# Shaping a minibinder for a FinO-like protein

The target is a fertility inhibition FinO-like protein from Cyanophyceae.

Target sequence: MAVTGKLELTLKITEFPTDVQTVENNWKQFTVDCDGRIFTLTVKPKMFKKLEEAQANFPMWVAAIAGKLGEATPDGFVLADPAIQVFEKKPKDSKETAPE

Starting binder: SNNARKLTLLLTGIEKAFKEVEEEFAKVSGEEIEIDITVTIEGDDDGGLTVTVTVKSNDPKAKRKLKRKIKKIFKSV

Predicted structure:
């Protein structure tokens, strides 16, 4: 086998999910709605804590959730192997936060 | 919505294009080839979606072929 690779999908969200459920092994399952397309994510508790901490500590934040395009569902897809990275988001920065 | 339909077509098309390129270059297996595609989806200020596709590969031919296929998909939606 001489070819390796992956297809990675990155979803960006700015709001805490409203449909979080605890599933097997205390993993957290929730959805991300991308203009009508529903991505279903299942993540470890430690990874979900990144979103909880962002919601608690930042007035505005963005989370980049990277994963693989998974199985199709009636309303969208599963996001497989999700990994979450969170950034604090400043109020709309037309110029204030330009690196100086 | 129209954006939701377009996104489904884009994602499905990109996945198909990736598999096609992967299969094509596996047949000519003379060296190790890596192909990575990142699709970033985010909302824009106008209520639409911005979709960005980044292709990385250590094989310029595979990268070029894949970028061409993806460009066609974007034009078709």
């Amino acid at each position: 086998m001489a070819v390796t690779g992956k297809l990675e999908l990155t979803l960006k969200i700015t709001e805490f999910p409203t449909d979080v459920q605890t599933v097997e092994n205390n993993w957290k399952q929730f959805t991300v709605d991308c203009d009508g397309r529903i991505f279903t994510l299942t993540v470890k508790p430690k990874m979900f804590k990144k979103l909880e901490e962002a919601q608690a500590n930042f007035p505005m934040w963005v989370a980049a959730i990277a994963g693989k395009l998974g199985e199709a569902t009636p309303d969208g897809f599963v996001l497989a192997d999700p990994a979450i990275q969170v950034f604090e988001k400043k109020p709309k920065d037309s110029k204030e936060t330009a690196p100086e | 919505s129209n954006n939701a339909r377009k996104l489904t077509l884009l994602l499905t098309g990109i996945e198909k294009a990736f598999k096609e390129v992967e299969e094509e270059f596996a047949k000519v297996s003379g060296e190790e080839i890596e192909i990575d595609i990142t699709v970033t989806i985010e909302g824009d200020d106008d209520g639409g979606l911005t979709v960005t596709v980044t292709v990385k590969s250590n094989d310029p031919k595979a990268k070029r072929k894949l970028k061409r296929k993806i460009k066609k998909i974007f034009k078709s939606v």

Every structure and outcome here is a computed prediction, with no experiment behind it.

## The binder's first helix and pairing strand

The first candidate carries the binder changes L7->F and E42->D, and it scores below the starting design. Binder L7 originally rests against target R37, and binder E42 against target K12. With a bulkier ring at one site and a shorter acid at the other, the binder has no reliable predicted placement. Either change could be responsible, and the start remains the working design.

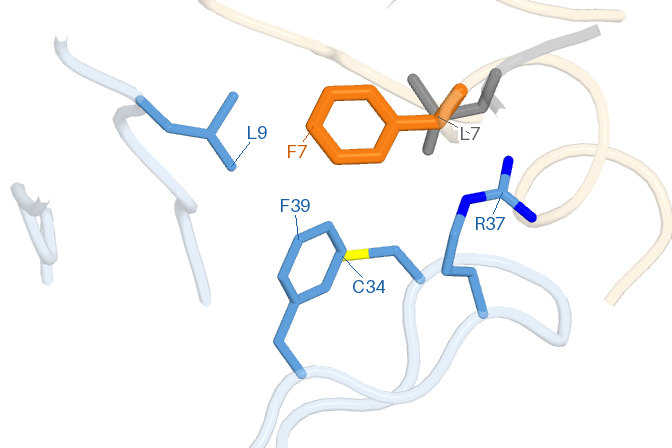
L7->F is overlaid on the earlier pose, with the old side chain gray, the new one orange, and target L9, C34, R37 and F39 blue. The close-ups each come from a single predicted structure, whose polar contacts are dashed; a bond that most other predictions lack is treated as absent in the text.

E34->D with I41->Q also scores below the start. Binder E34 only grazes target T4, but binder I41 makes backbone hydrogen bonds with target T10 and K12 and nestles against target L11 and C34. The candidate cannot be placed confidently, plausibly because glutamine brings a polar amide into a greasy patch.

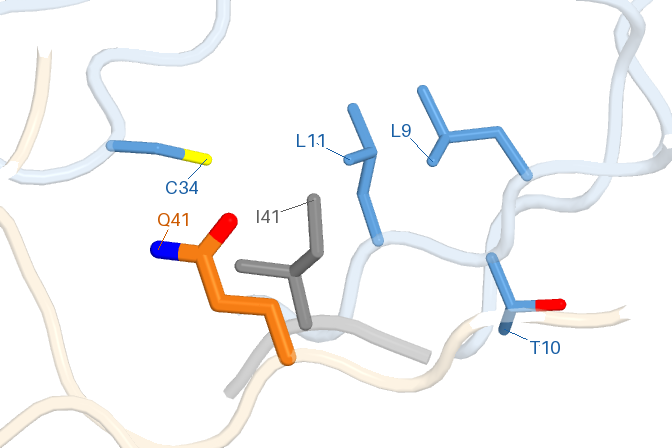
I41->Q is overlaid on the earlier pose beside target L9, T10, L11 and C34.

Combining F18->W with E32->D gives a candidate that scores above the start. Phenylalanine covers target G5 and K6, and the larger tryptophan also reaches target L7. In the binder's loop, E32 hardly meets target A2, whereas D32 hydrogen-bonds to its backbone. Binder I41 also picks up target F39. Both the broader ring and the new bond may help, and this becomes the working design.

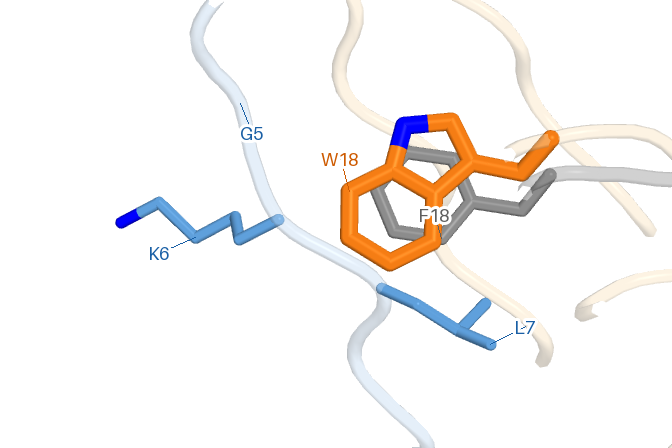
F18->W is shown with target G5, K6 and L7.

With I37->T and V39->I, the next candidate scores below the working design and is set aside. Both positions keep their backbone bonds, and binder T37 still touches target L7. Binder I39 adds target L7 to valine's contact with target L9, and binder I41 gains target L9, but binder W18 loses target G5. One possible cost is threonine's hydroxyl beside a hydrophobic leucine.

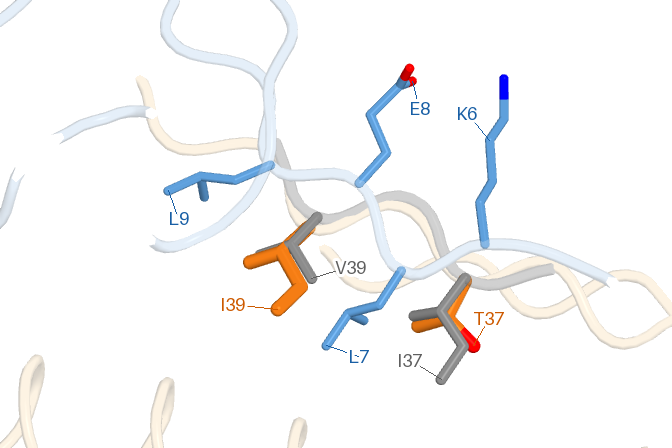
V39->I and I37->T appear alongside target K6, L7, E8 and L9.

## The two ends of the strand pairing

G30->K together with L49->I scores far below the working design. Binder G30 is a loop residue that just brushes target M1, while binder L49, on the second strand, sits against target C34. No dependable arrangement emerges for the candidate. These modest contacts do not explain so large a drop, and the pair is not kept.

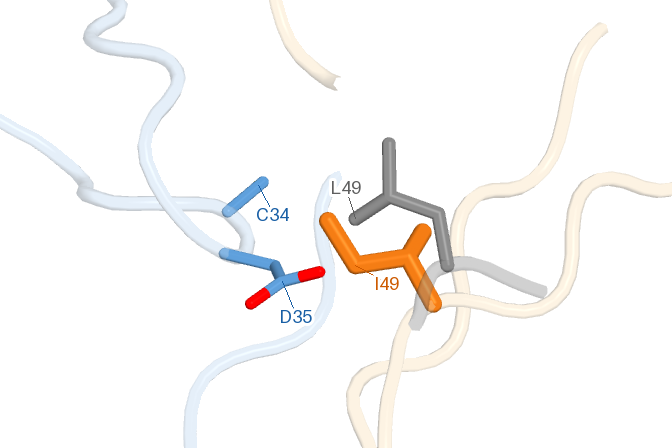
L49->I is superimposed on the earlier pose near target C34 and D35.

Pairing G30->K with I37->T scores below the working design, which again stays. Binder K30 finds no lasting partner to replace glycine's faint touch on target M1. Binder T37, like isoleucine, bonds to the backbone of target K6 and E8 and lies against target L7. Both threonine candidates fall short, suggesting a preference for a nonpolar side chain here, though neither tests it alone.

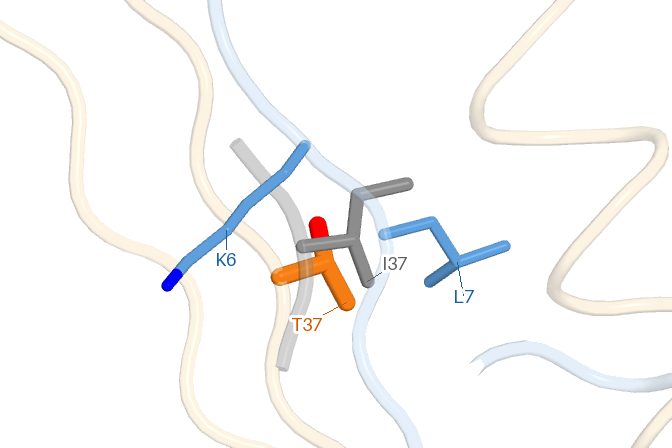
I37->T is drawn next to target K6 and L7.

Next come E22->M and L49->I, which score above the working design. Binder E22 touches target V3, and methionine extends that contact to target T4. Binder I49 keeps leucine's contact with target C34 and adds target D35. Elsewhere, binder A26 meets target V3 and the backbone of binder A4 bonds to target R37, while binder L7 leaves target F39. An uncharged, flexible methionine probably suits the target's valine better than glutamate does, but the credit cannot be divided. Both changes carry forward.

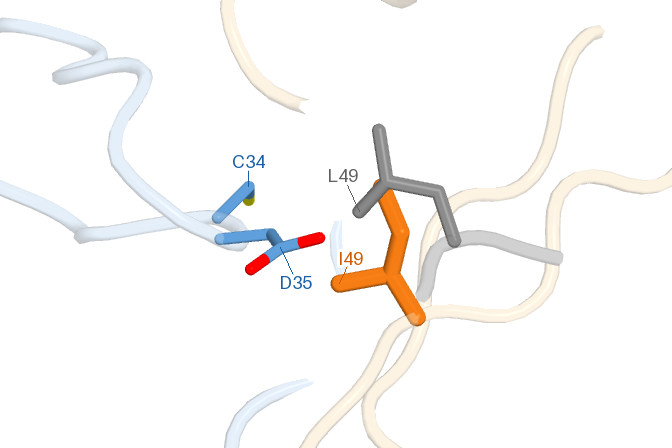
L49->I is shown with target C34 and D35.

A candidate with W18->I and M22->V scores far below this new working design and is dropped. Binder position 18 keeps target G5 and L7 but loses K6, and position 22 keeps target V3 but loses T4. The backbone of target K6 now bonds with binder I35 instead of D36, and binder L7 regains target F39. The shorter, branched side chains seem to lack the reach to cover the target strand, and valine is also a poorer helix former.

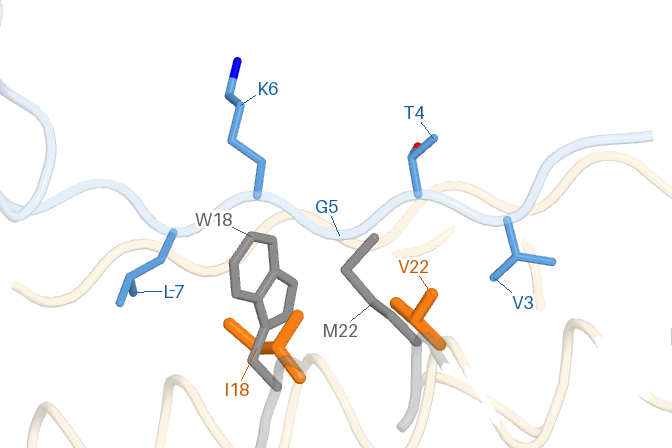
W18->I and M22->V appear with target V3, T4, G5, K6 and L7.

I35->N plus G47->S likewise scores far below the working design. Binder I35 pairs through its backbone with target T4, while binder G47 only skims target D35. Afterward, the binder's position is uncertain. Asparagine is polar and less suited to a strand than isoleucine, so it may unsettle the pairing, although losing glycine's flexibility could matter too.

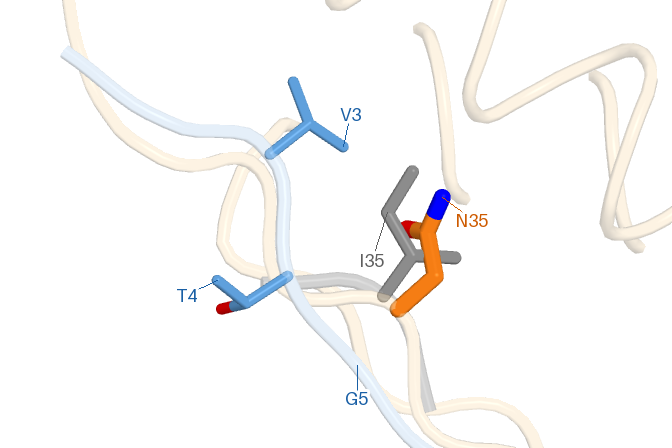
I35->N is laid onto the earlier pose beside target V3, T4 and G5.

## The hydrophobic middle

Changing V39->I and G43->P yields a candidate that scores above the working design. Binder I39 keeps the backbone bonds to target E8 and T10, and it touches both target L7 and L9 where valine reaches only L9. Binder P43 lightly meets target K12, whereas glycine has no steady partner, and binder A4 loses its backbone bond to target R37. Fuller packing between the leucines may help, as may proline's stiffness. Since V39->I scored below when paired with I37->T, its companion appears to matter. Both changes join the working design.

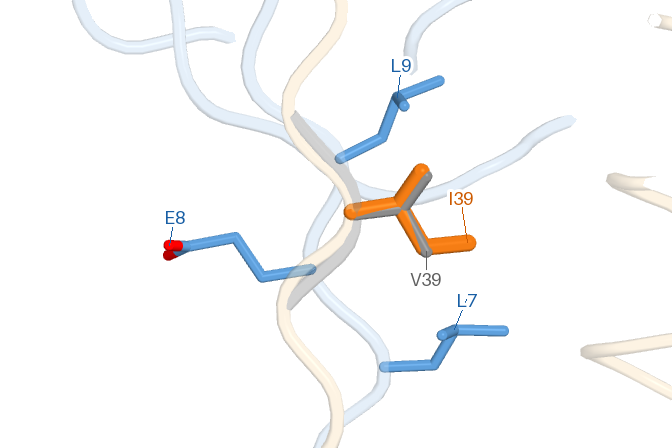
V39->I is shown against target L7, E8 and L9.

L7->E and L11->A together score far below the working design. These binder leucines project from the helix, L7 onto target R37 and L11 onto target F39 and L69. Glutamate could in principle pair with the arginine, yet no convincing complex is predicted. Stripping hydrophobic surface from neighboring helical turns is a likely cause, and both leucines stay.

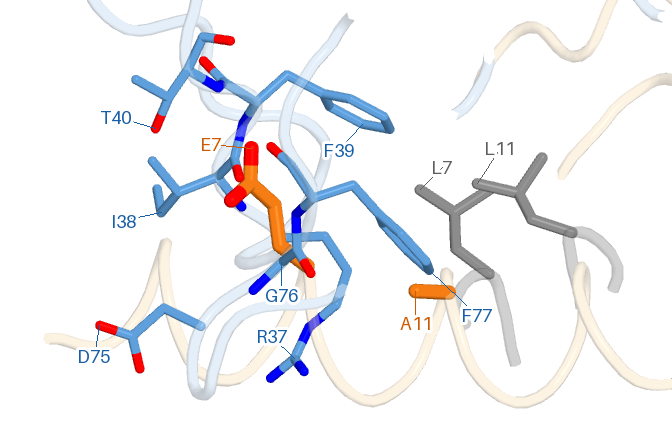
L7->E and L11->A are overlaid on the earlier pose near target residues including R37, F39 and F77.

The candidate bearing I39->N and I49->K also scores far below the working design. It replaces the isoleucine lying on target L7 and L9 with an amide, and the one beside target C34 and D35 with a positive charge. Its placement is unresolved, so there is no evidence of lysine pairing with target D35. Lost nonpolar packing is a reasonable explanation.

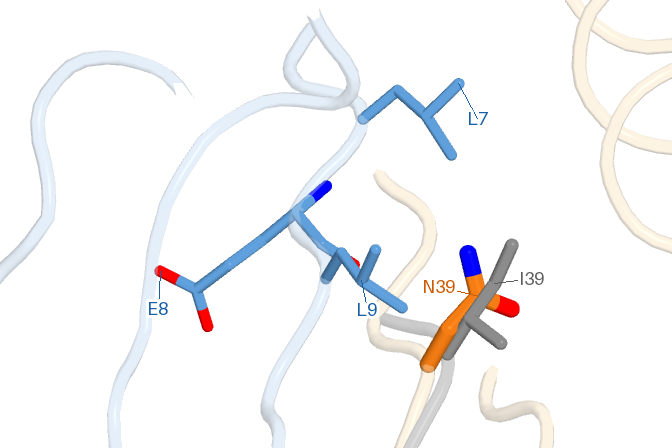
I39->N is superimposed on the earlier pose with target L7, E8 and L9.

## Along the helix face

With L7->V and W18->Y, the binder scores below the working design. Valine still touches target R37. Tyrosine lies against target K6 and L7 and hydrogen-bonds to the backbone of target G5 and K6, but gives up tryptophan's packing on G5. Binder A4 also loses target R37, and binder I37 loses target L7. The added bonds apparently do not repay the thinner packing, and neither change is kept.

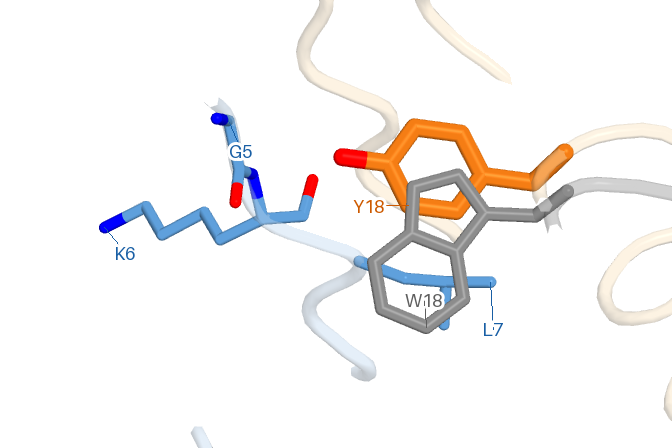
W18->Y is drawn with target G5, K6 and L7.

Introducing A4->Y and E15->W produces a candidate that scores far below the working design. Binder Y4 meets target G36 and R37, just as alanine does, and binder W15 meets target L7, just as glutamate does. Meanwhile, binder I37 loses its contact with target L7. The large rings gain no new partners and may crowd the helix away from a snug fit.

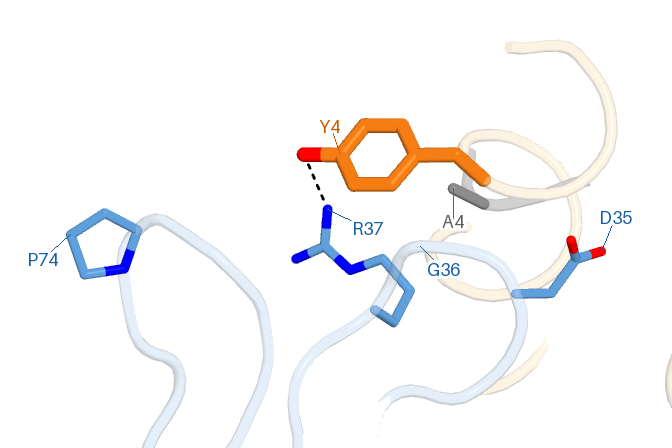
A4->Y appears among target D35, G36, R37 and P74.

L11->M combined with A26->R scores far below the working design as well. Binder M11 touches target F77 in place of leucine's partners, target F39 and L69. Binder R26 stays on target V3, as alanine does, and binder T40 loses target K12. Methionine may fit the patch less well than branched leucine, or a long, charged arginine may be awkward beside valine.

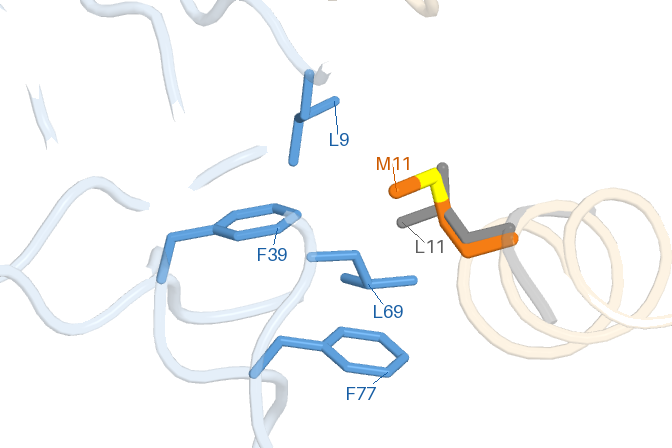
L11->M is shown with target L9, F39, L69 and F77.

A candidate pairing L7->F with A26->V scores far below the working design. Binder F7 adds target C34 and F39 to leucine's contact with target R37, but binder V26 scarcely reaches target V3, where alanine sits closely. Binder I33 loses its backbone bonds to target A2 and T4, and binder N3 leaves target D35. Extra bulk at both ends of the helix may loosen the strand pairing, outweighing the ring's local gains.

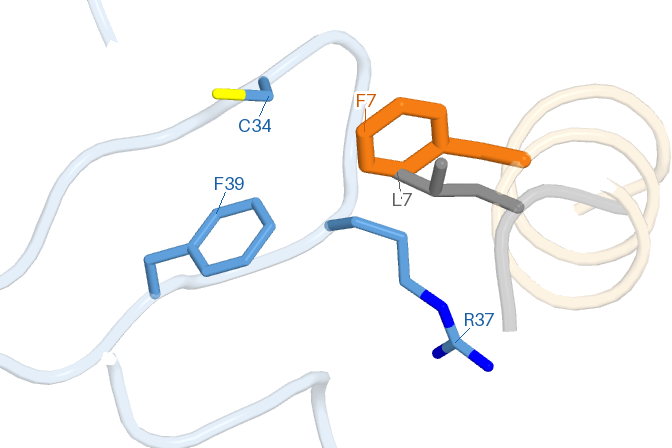
L7->F is drawn beside target C34, R37 and F39.

## The interface as a whole

The best design carries F18->W, E22->M, E32->D, V39->I, G43->P and L49->I. It scores far above the start, and its interface is predicted with confidence.

Final binder: SNNARKLTLLLTGIEKAWKEVMEEFAKVSGEDIEIDITITIEPDDDGGITVTVTVKSNDPKAKRKLKRKIKKIFKSV

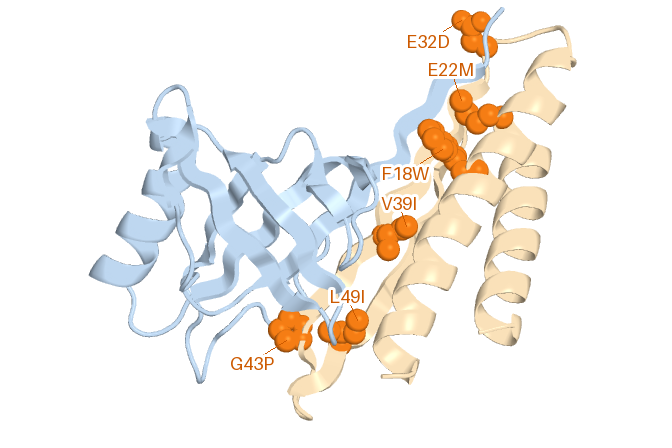
The final complex shows the target in pale blue and the binder in pale orange, with side chains that differ from the start as orange spheres.

The predictions favor a binder strand that pairs, backbone to backbone, along target A2 through K12. Isoleucines at binder positions 33, 35, 37, 39 and 41 supply those bonds while covering target V3, L7, L9, L11, C34 and F39, and binder I49 extends the packing over target C34 and D35. Acidic residues have specific polar partners: binder D32 and D36 bond to the backbone of target A2 and K6, and binder E42 forms a salt bridge with target K12.

On the binder helix, the favored pattern is a broad tryptophan at 18 over target G5 through L7, a long nonpolar methionine at 22 on target V3 and T4, and leucines at 7 and 11 against target R37, F39 and L69. Positions 4 and 26 appear best left small.

Because the changes come in pairs, each single-position preference is an inference. Taken together, the predictions argue against polar replacements for the strand's isoleucines, smaller side chains at the helix's main contacts, and added bulk that comes at the expense of backbone pairing.